# Designing a minibinder for an OmpA family protein

The target is an OmpA family protein from Xanthomonadaceae, possibly a single domain of it.

Target sequence: MLPVNGWLGGDGVVSASAVSAAHAPASTVDDRLAKVYFDVGSAVVPADASTRLSAVLGRLHTDPASRASVSGFHDRSGDAAFNQELSKQRAQAIAQWLLVNGVSEDRIALEKPVETTGDGDPMEARRVEVQVR

Starting binder sequence: PPPPPDPDDPDDDEDEGMSPEVKDKLFEIYQRMNMPLMEMLWDMLKESDDPEEKAMIRQMMKEHAQAYNEKARRYRARKAREARRAAQQ

A model of the two together, with the target as the first chain:
């Protein structure tokens, strides 16, 4: 017996042919969260930051009411004070990157450092997340 | 005689006597000294009600952010050059 999947193609209810930006607001493109990963012990903005931040930067430019929350991450291991300070420096470096790229300061929030969970991949403790709200 | 300075990166010759580890640490120290200044400017901007003061603070923040980004770019380029030289020895 045929599945009813063909009925989900109710494309006849909408005008076809016109380009519709609203087609996939929840698509696979994530313009509300970006992750930038830093080298061990470094707060130098990595070379791929522009690539990783391009979608959220585009969202921030096209939606002037949106704001960016910038969070650095660290784990509990090792020298906690050093790791927390490093995570703050990384977040500030990304915030400064956003300023240079035209995001005004009143749209950028530097959040408190976030402790990673689960003792997972050490790379996750070297990231900064930019979340568009 | 030592090779002539690289005209694209004159700082490279000024640091010839320093280890790569010391150069990296100096950049980290620069960033740590600059961080409280940027936080202070950010806080002052949010608390200010004077449009002329806000404009001045925004300009200072932009200049510091641009200077940091340029130093970060030079740091990455220097690290890449140092890695290439080490691989050739």
């Amino acid at each position: 017996m045929l599945p009813v999947n063909g009925w989900l193609g109710g494309d006849g209810v909408v005008s076809a042919s016109a380009v519709s930006a609203a087609h996939a607001p929840a698509s696979t493109v994530d313009d509300r969260l970006a992750k930038v990963y830093f080298d061990v012990g470094s707060a130098v903005v990595p070379a791929d930051a522009s690539t990783r931040l391009s979608a959220v930067l585009g969202r921030l430019h096209t939606d002037p009411a949106s704001r960016a929350s910038v969070s650095g991450f660290h784990d509990r291991s090792g020298d906690a004070a050093f790791n927390q300070e490093l995570s703050k420096q990384r977040a500030q470096a990304i915030a400064q990157w956003l300023l240079v790229n035209g995001v005004s300061e009143d749209r950028i929030a530097l959040e408190k450092p976030v402790e990673t969970t689960g003792d997972g991949d050490p790379m996750e403790a070297r990231r900064v997340e930019v979340q568009v709200r | 005689p030592p090779p002539p300075p690289d005209p694209d990166d004159p700082d490279d010759d000024e640091d010839e006597g320093m280890s790569p580890e010391v150069k990296d640490k100096l950049f980290e120290i620069y960033q740590r000294m600059n961080m409280p200044l940027m936080e202070m400017l950010w806080d002052m901007l949010k608390e200010s009600d004077d449009p002329e003061e806000k404009a001045m603070i925004r300009q200072m923040m932009k200049e510091h952010a641009q200077a940091y980004n340029e130093k970060a770019r030079r740091y990455r380029a220097r690290k890449a050059r140092e890695a290439r030289r080490a691989a050739q020895q």

Every structure here, and every gain or loss in binding, is computed rather than measured.

## Design 1: Gln31Glu, Met35Phe, Gln66Ala

Together, Gln31Glu, Met35Phe and Gln66Ala are predicted to leave the binder holding the target more tightly. In the binder's first helix, Met35 lies against target Gln89 and Gln92. Phe35 gives up a hydrogen bond to the Gln92 backbone but also covers target Ala43 and Ala93, whose small side chains plausibly leave room for a ring. Binder positions 31 and 66 stay peripheral, while binder Glu39 gains a salt bridge to target Lys88. No mutation can be credited alone. This design becomes the template, the best so far, on which new mutations are made.

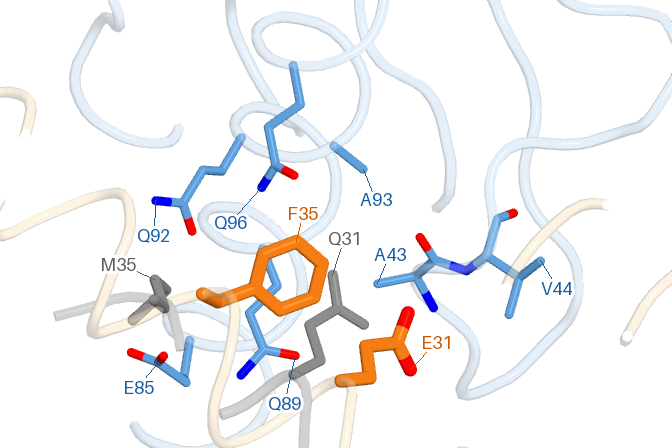
Met35Phe and Gln31Glu near target Ala43, Val44, Gln89, Gln92 and Ala93, with old side chains gray, new ones orange and target residues blue. Each close-up shows one of several predicted models, with close polar atoms joined by dashes; the text follows the consensus of the predictions, so the two can differ.

## Design 2: Phe35Thr, Ala65Leu, Arg76Asp

If the template is edited by Phe35Thr, Ala65Leu and Arg76Asp, it is expected to bind much less strongly. No reliable complex emerges, so only the old contacts guide us. Threonine lacks the ring's surface, and leucine may crowd target Gln96. Aspartate is probably too short to replace binder Arg76, which lies along the target's Val44–Ala47 loop and hydrogen-bonds to the Val45 backbone. The template stays.

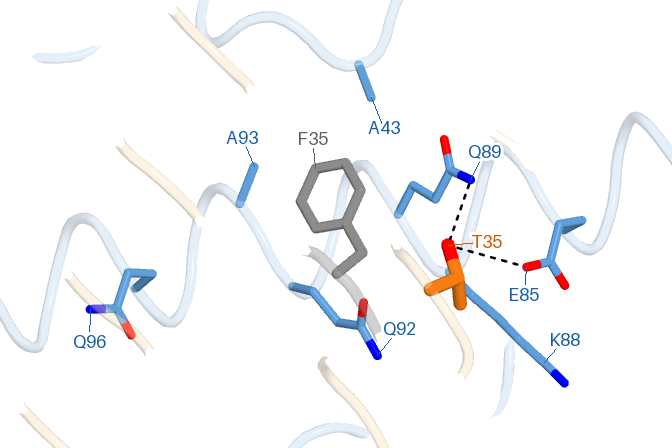
Phe35Thr with target Ala43, Gln89, Gln92 and Ala93.

## Design 3: Asn34His, Phe35Ala, Glu39Leu

With Asn34His, Phe35Ala and Glu39Leu, predicted binding goes down, and the binder's placement becomes uncertain. Histidine may not reproduce the hydrogen bond from binder Asn34 to target Gln96, alanine removes the ring, and leucine cannot form a salt bridge with target Lys88. Any of these could matter, and none is kept.

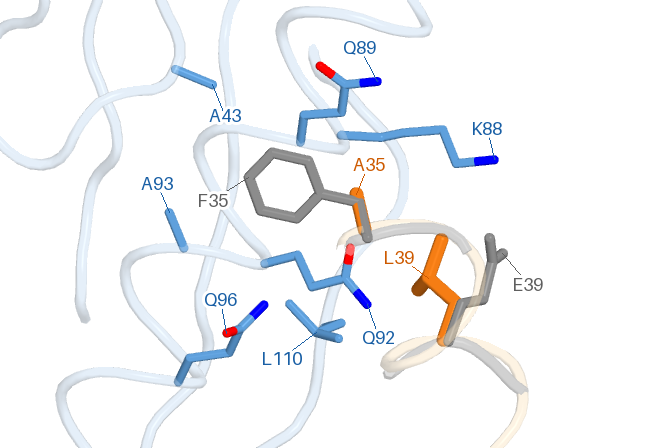
Phe35Ala and Glu39Leu, laid onto the template's pose, with target Ala43, Lys88, Gln89 and Gln92.

## Design 4: Phe35Tyr, Trp42Leu, Tyr68Asn

For Phe35Tyr, Trp42Leu and Tyr68Asn, the prediction is weakened binding relative to the template, which stands. The new contacts cannot be trusted. Binder Trp42 spans target Ala95, Leu99, Glu105, Ile108 and Leu110, and leucine would cover less while offering no polar interaction in return. Asparagine may fall short of the target Ala43 backbone, which binder Tyr68 hydrogen-bonds. We therefore cannot tell whether the added hydroxyl at binder position 35 does harm.

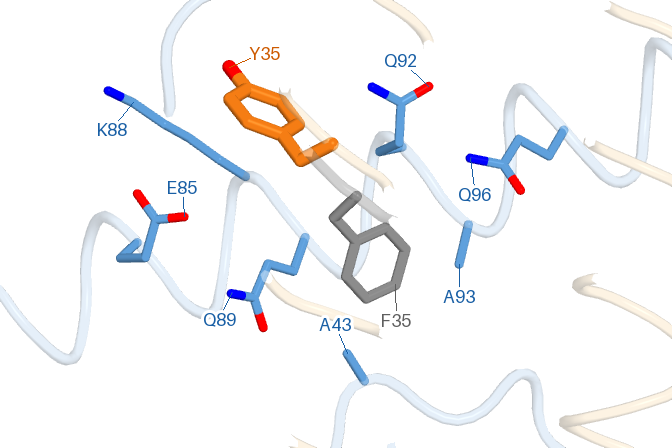
Phe35Tyr with target Ala43, Gln89, Gln92 and Ala93.

## Design 5: Trp42Phe, Met61Gly, Tyr68Phe

The Trp42Phe, Met61Gly and Tyr68Phe variant is modelled as binding far less strongly than the template, with no dependable binding geometry. Both aromatic swaps remove a hydrogen-bond donor, including the hydroxyl that reaches target Ala43. Binder Met61 only grazes target Leu99 and Glu105, but a flexible glycine there may destabilize the second helix. The design is dropped.

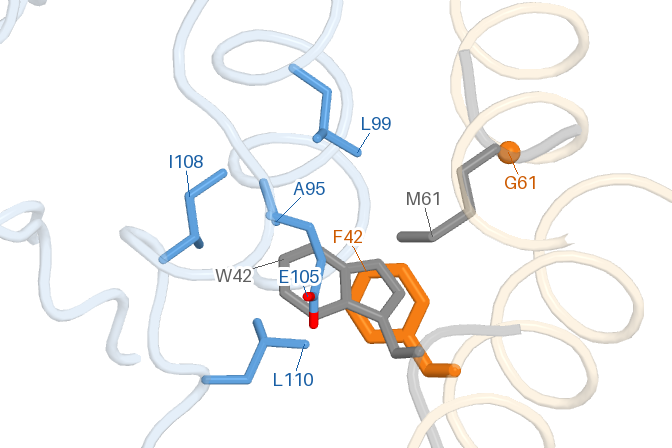
Trp42Phe and Met61Gly with target Ala95, Leu99, Glu105, Ile108 and Leu110.

## Design 6: Glu31Gly, Ala72Pro

Glu31Gly and Ala72Pro are predicted to leave the binder holding the target less tightly, in no well-defined position. The old residues only brush the target loop around Val44, so lost contacts explain little. Glycine and proline both tend to disrupt helices, and each binder helix receives one. The template is retained.

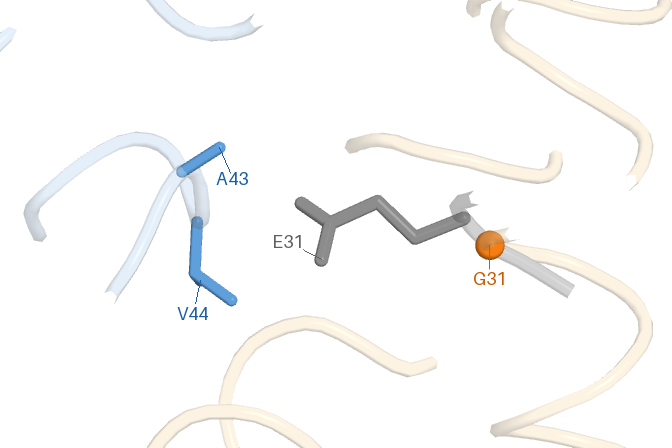
Glu31Gly with target Ala43 and Val44.

## Design 7: Phe35Asp, Glu39Arg

If the binder takes Phe35Asp and Glu39Arg, it is expected to bind much more weakly. The modelled complex is unreliable, but chemistry suggests why. Aspartate puts a charge where a nonpolar ring was packed, and arginine would face target Lys88 with a like charge. Neither is carried forward.

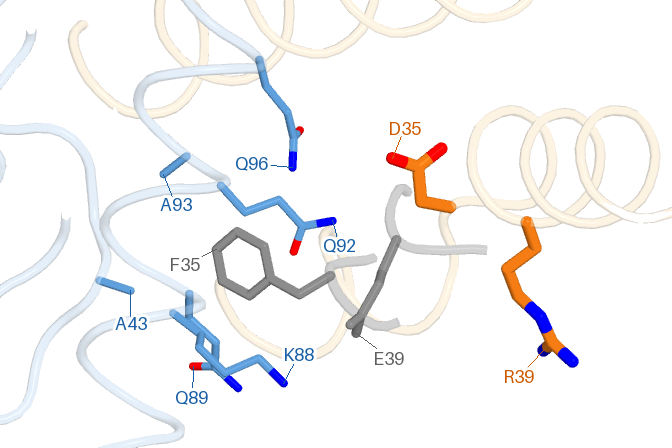
Phe35Asp and Glu39Arg, laid onto the template's pose, with target Lys88, Gln89, Gln92 and Ala93.

## Design 8: Ala65Thr, Asn69Tyr

With Ala65Thr and Asn69Tyr, computed binding falls, and no convincing arrangement is found. In the binder's second helix, Ala65 sits against target Gln96, while Asn69 lightly touches target Gln96, Trp97 and Val100. Branched threonine suits a helix less well than alanine, and tyrosine may be too bulky here. The template is unchanged.

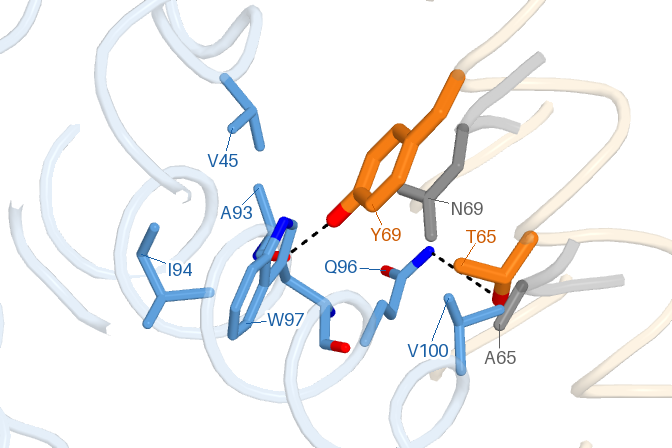
Asn69Tyr and Ala65Thr with target Gln96, Trp97 and Val100.

## Design 9: Met33Glu, Asn69Leu

For Met33Glu and Asn69Leu, the prediction is greatly improved binding relative to the template. Where binder Asn69 made only glancing contact, Leu69 nestles against target Trp97 and Val100. A medium-sized nonpolar side chain suits that hydrophobic pair and is the likelier cause, although it is not tested alone. Binder position 33 makes no lasting target contact either way. The gain comes despite binder Tyr68 losing its hydrogen bond to target Ala43. This is the new template.

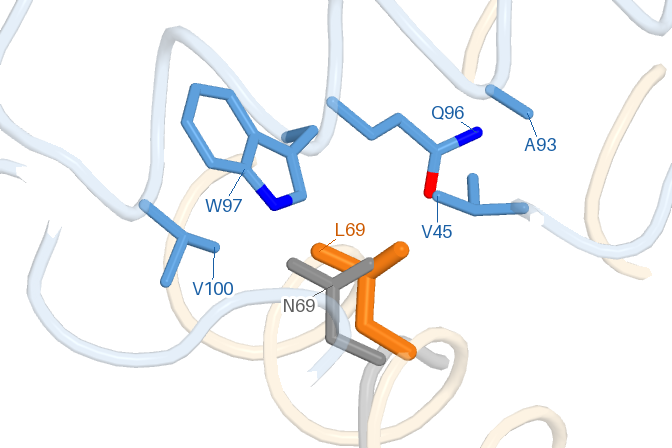
Asn69Leu with target Val45, Gln96, Trp97 and Val100.

## Design 10: Asn34Arg, Glu39Met, Lys62Ala

The Asn34Arg, Glu39Met and Lys62Ala variant is modelled as binding far less strongly than the template and is set aside. Binder Arg34 loses asparagine's hydrogen bond to target Gln96. Binder Met39 rests on target Gln92, which Glu39 only skims in this template, but binder Phe35 comes off target Ala93. Ala62 also gives up lysine's faint contact with target Leu99 and Val100. The new packing apparently fails to offset these losses.

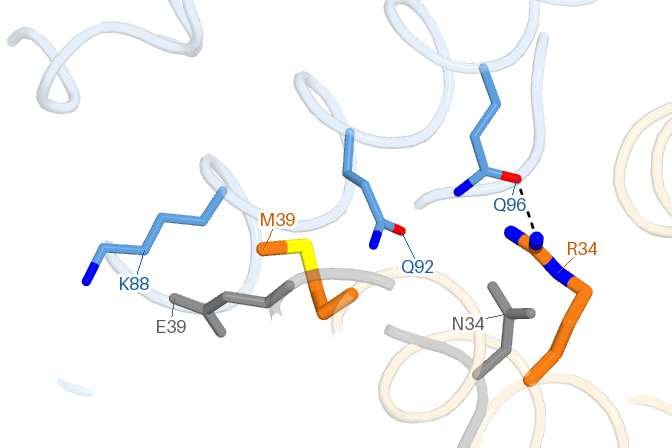
Asn34Arg and Glu39Met with target Lys88, Gln92 and Gln96.

## Design 11: Phe27His, Leu69Lys, Arg76Lys

Phe27His, Leu69Lys and Arg76Lys are predicted to leave the binder holding the target far less tightly, with its position unresolved. The first two put more polar groups where the binder meets hydrophobic surface, at target Val44 and at Trp97 and Val100, respectively. Lys76 keeps the charge but lacks arginine's flat guanidinium group, which may suit the target loop. The template stays.

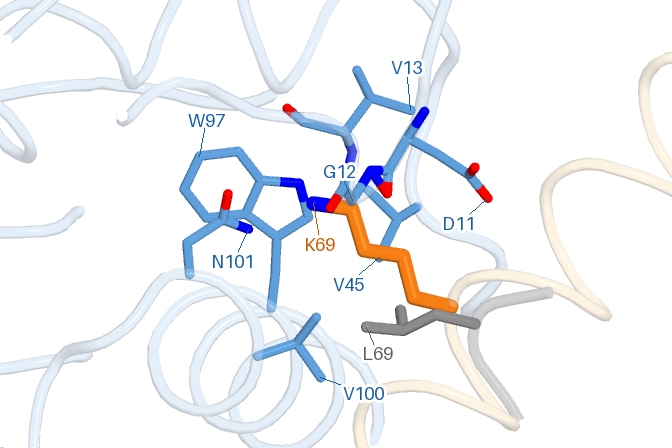
Leu69Lys, laid onto the template's pose, with target Val45, Trp97 and Val100.

## Design 12: Phe35Lys, Leu45Val, Leu69Asn

If the template receives Phe35Lys, Leu45Val and Leu69Asn, it is expected to bind much less strongly. No trustworthy complex results. Binder positions 35 and 69 both turn polar, presumably sacrificing their nonpolar packing. Valine also shortens a binder side chain that leans on target Glu105, but its share of the outcome is unknown. This design is discarded.

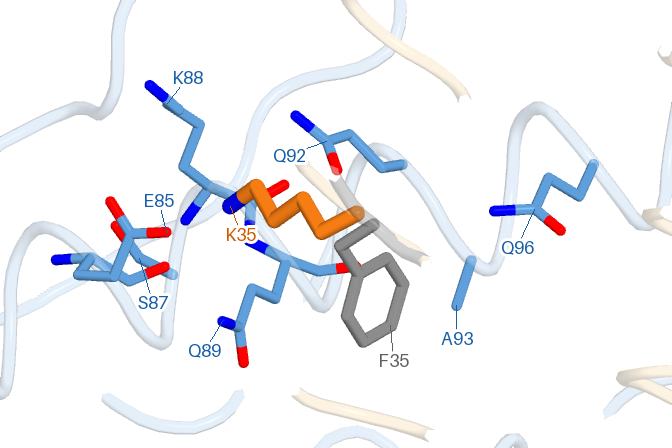
Phe35Lys, laid onto the template's pose, with target Lys88, Gln89, Gln92 and Ala93.

## Design 13: Tyr68Leu, Leu69Lys, Arg76Trp

With Tyr68Leu, Leu69Lys and Arg76Trp, predicted binding drops sharply, so the template stands. Binder Trp76 covers the target loop and retains a hydrogen bond to the Val45 backbone, while binder Glu31 and Met61 gain contacts with target Val44 and Leu99, respectively. However, binder Lys69 keeps target Val100 but loses Trp97, Leu68 retains only a light touch on target Gln96, and Ala65 no longer packs there. Gains elsewhere seem unable to replace a close fit along the target helix.

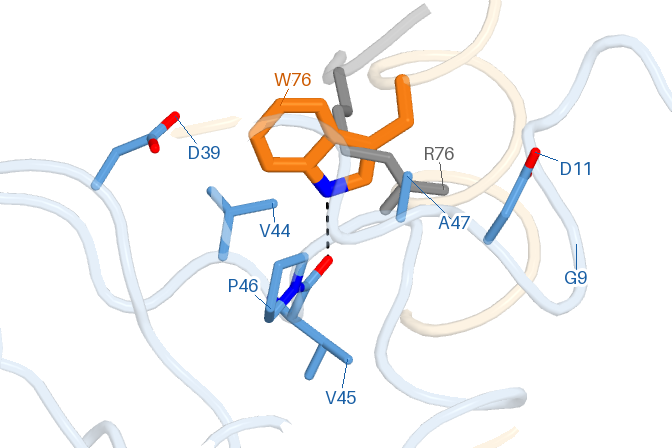
Arg76Trp with target Val44, Val45, Pro46 and Ala47.

## Design 14: Glu31Ala, Asn34Arg, Leu69Val

For Glu31Ala, Asn34Arg and Leu69Val, the prediction is greatly weakened binding relative to the template, which is kept. Binder Val69 reaches target Val100 but no longer packs against Trp97, suggesting that length matters as well as hydrophobicity. Binder Ala31 and Arg34 have no consistent contact, so the hydrogen bond to target Gln96 is lost again. This happens even as binder Tyr68 gains hydrogen bonds to the target loop's backbone and Ala65 meets target Leu99.

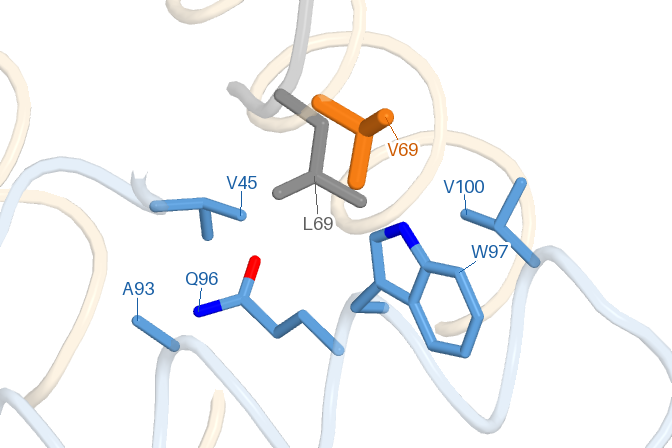
Leu69Val with target Gln96, Trp97 and Val100.

## Design 15: Phe35Thr, Arg76Trp

The Phe35Thr and Arg76Trp variant is modelled as binding far less strongly than the template, and it cannot be placed reliably. Binder Trp76 can lie along the target loop in design 13, so suspicion falls on losing the ring at position 35. That design also fares badly, however, so tryptophan is not cleared. Neither mutation is adopted.

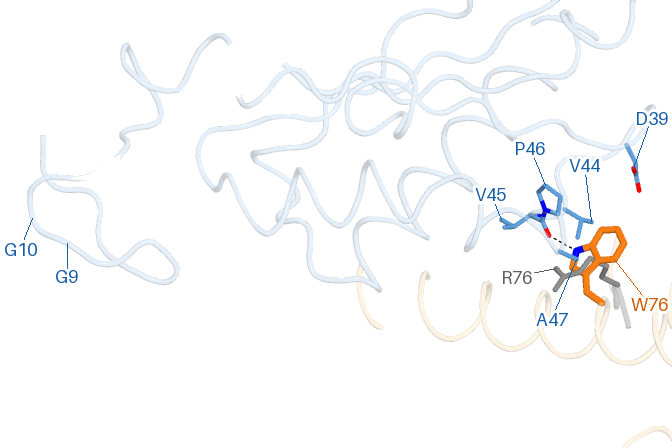
Arg76Trp with target Val44, Val45, Pro46 and Ala47.

## Design 16: Trp42Arg, Leu45Val, Glu70Ala

Trp42Arg, Leu45Val and Glu70Ala are predicted to leave the binder holding the target more tightly. Binder Arg42 trades tryptophan's broad, mostly nonpolar packing for a salt bridge to target Glu105 and a hydrogen bond to the backbone of Ile108, in a target strand. Leucine and phenylalanine, tried here earlier, can offer neither. Binder Val45 draws back from target Glu105, and position 70 stays off the interface. Meanwhile, binder Met61 settles onto target Leu99 and Glu105, and binder Arg58 onto target Asp106. The polar pairing is a plausible cause, though not an isolated one. All three mutations are kept.

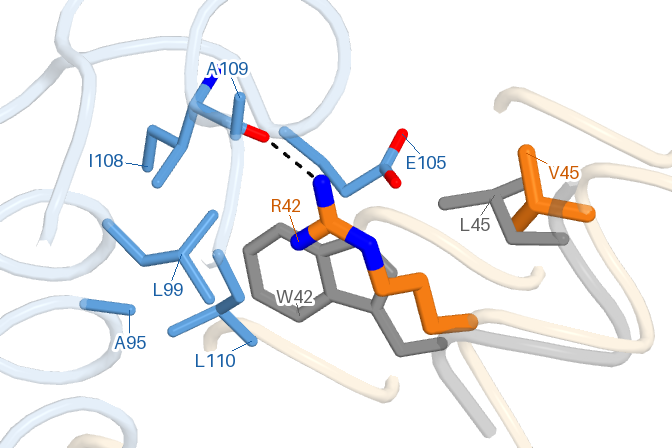
Trp42Arg and Leu45Val with target Leu99, Glu105, Ile108 and Leu110.

## The final binder

Design 16 is the best overall, with a confidently modelled interface and much stronger predicted binding than the start. It carries Gln31Glu, Met33Glu, Met35Phe, Trp42Arg, Leu45Val, Gln66Ala, Asn69Leu and Glu70Ala.

Final binder sequence: PPPPPDPDDPDDDEDEGMSPEVKDKLFEIYERENFPLMEMLRDMVKESDDPEEKAMIRQMMKEHAAAYLAKARRYRARKAREARRAAQQ

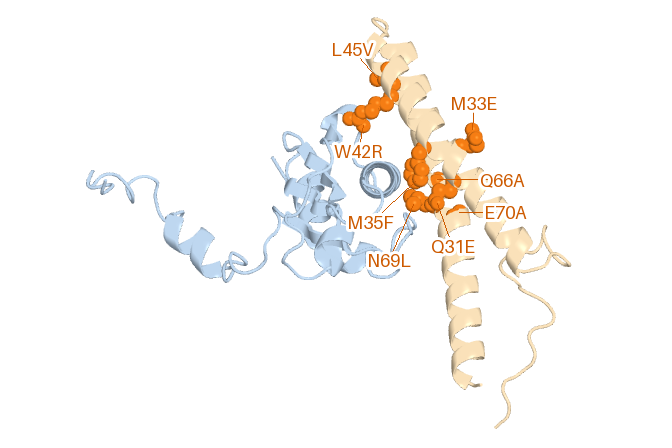
The final complex, with the target pale blue, the binder pale orange and side chains that differ from the start as orange spheres.

## What this target wants from a binder

Because mutations come in groups, these preferences are inferences. The predictions favor nonpolar side chains of the right size along the target helix: phenylalanine at binder position 35, over target Gln89, Gln92, Ala93 and the nearby Ala43, and leucine at 69, against target Trp97 and Val100. Between them, target Gln96 takes a hydrogen bond from binder Asn34 and packs against binder Met38 and the small Ala65.

They also favor complementary charges, with binder Arg42 and Arg58 at target Glu105 and binder Glu39 at target Lys88. Binder Met61 covers target Leu99. On the target loop, binder Phe27 and Tyr75 rest on Val44, while binder Arg76 hydrogen-bonds to the Val45 backbone.

The predictions disfavor designs with small or charged residues at binder position 35, polar, shorter or much bulkier ones at 69, larger ones at 34 or 65, or glycine or proline within the binder's helices.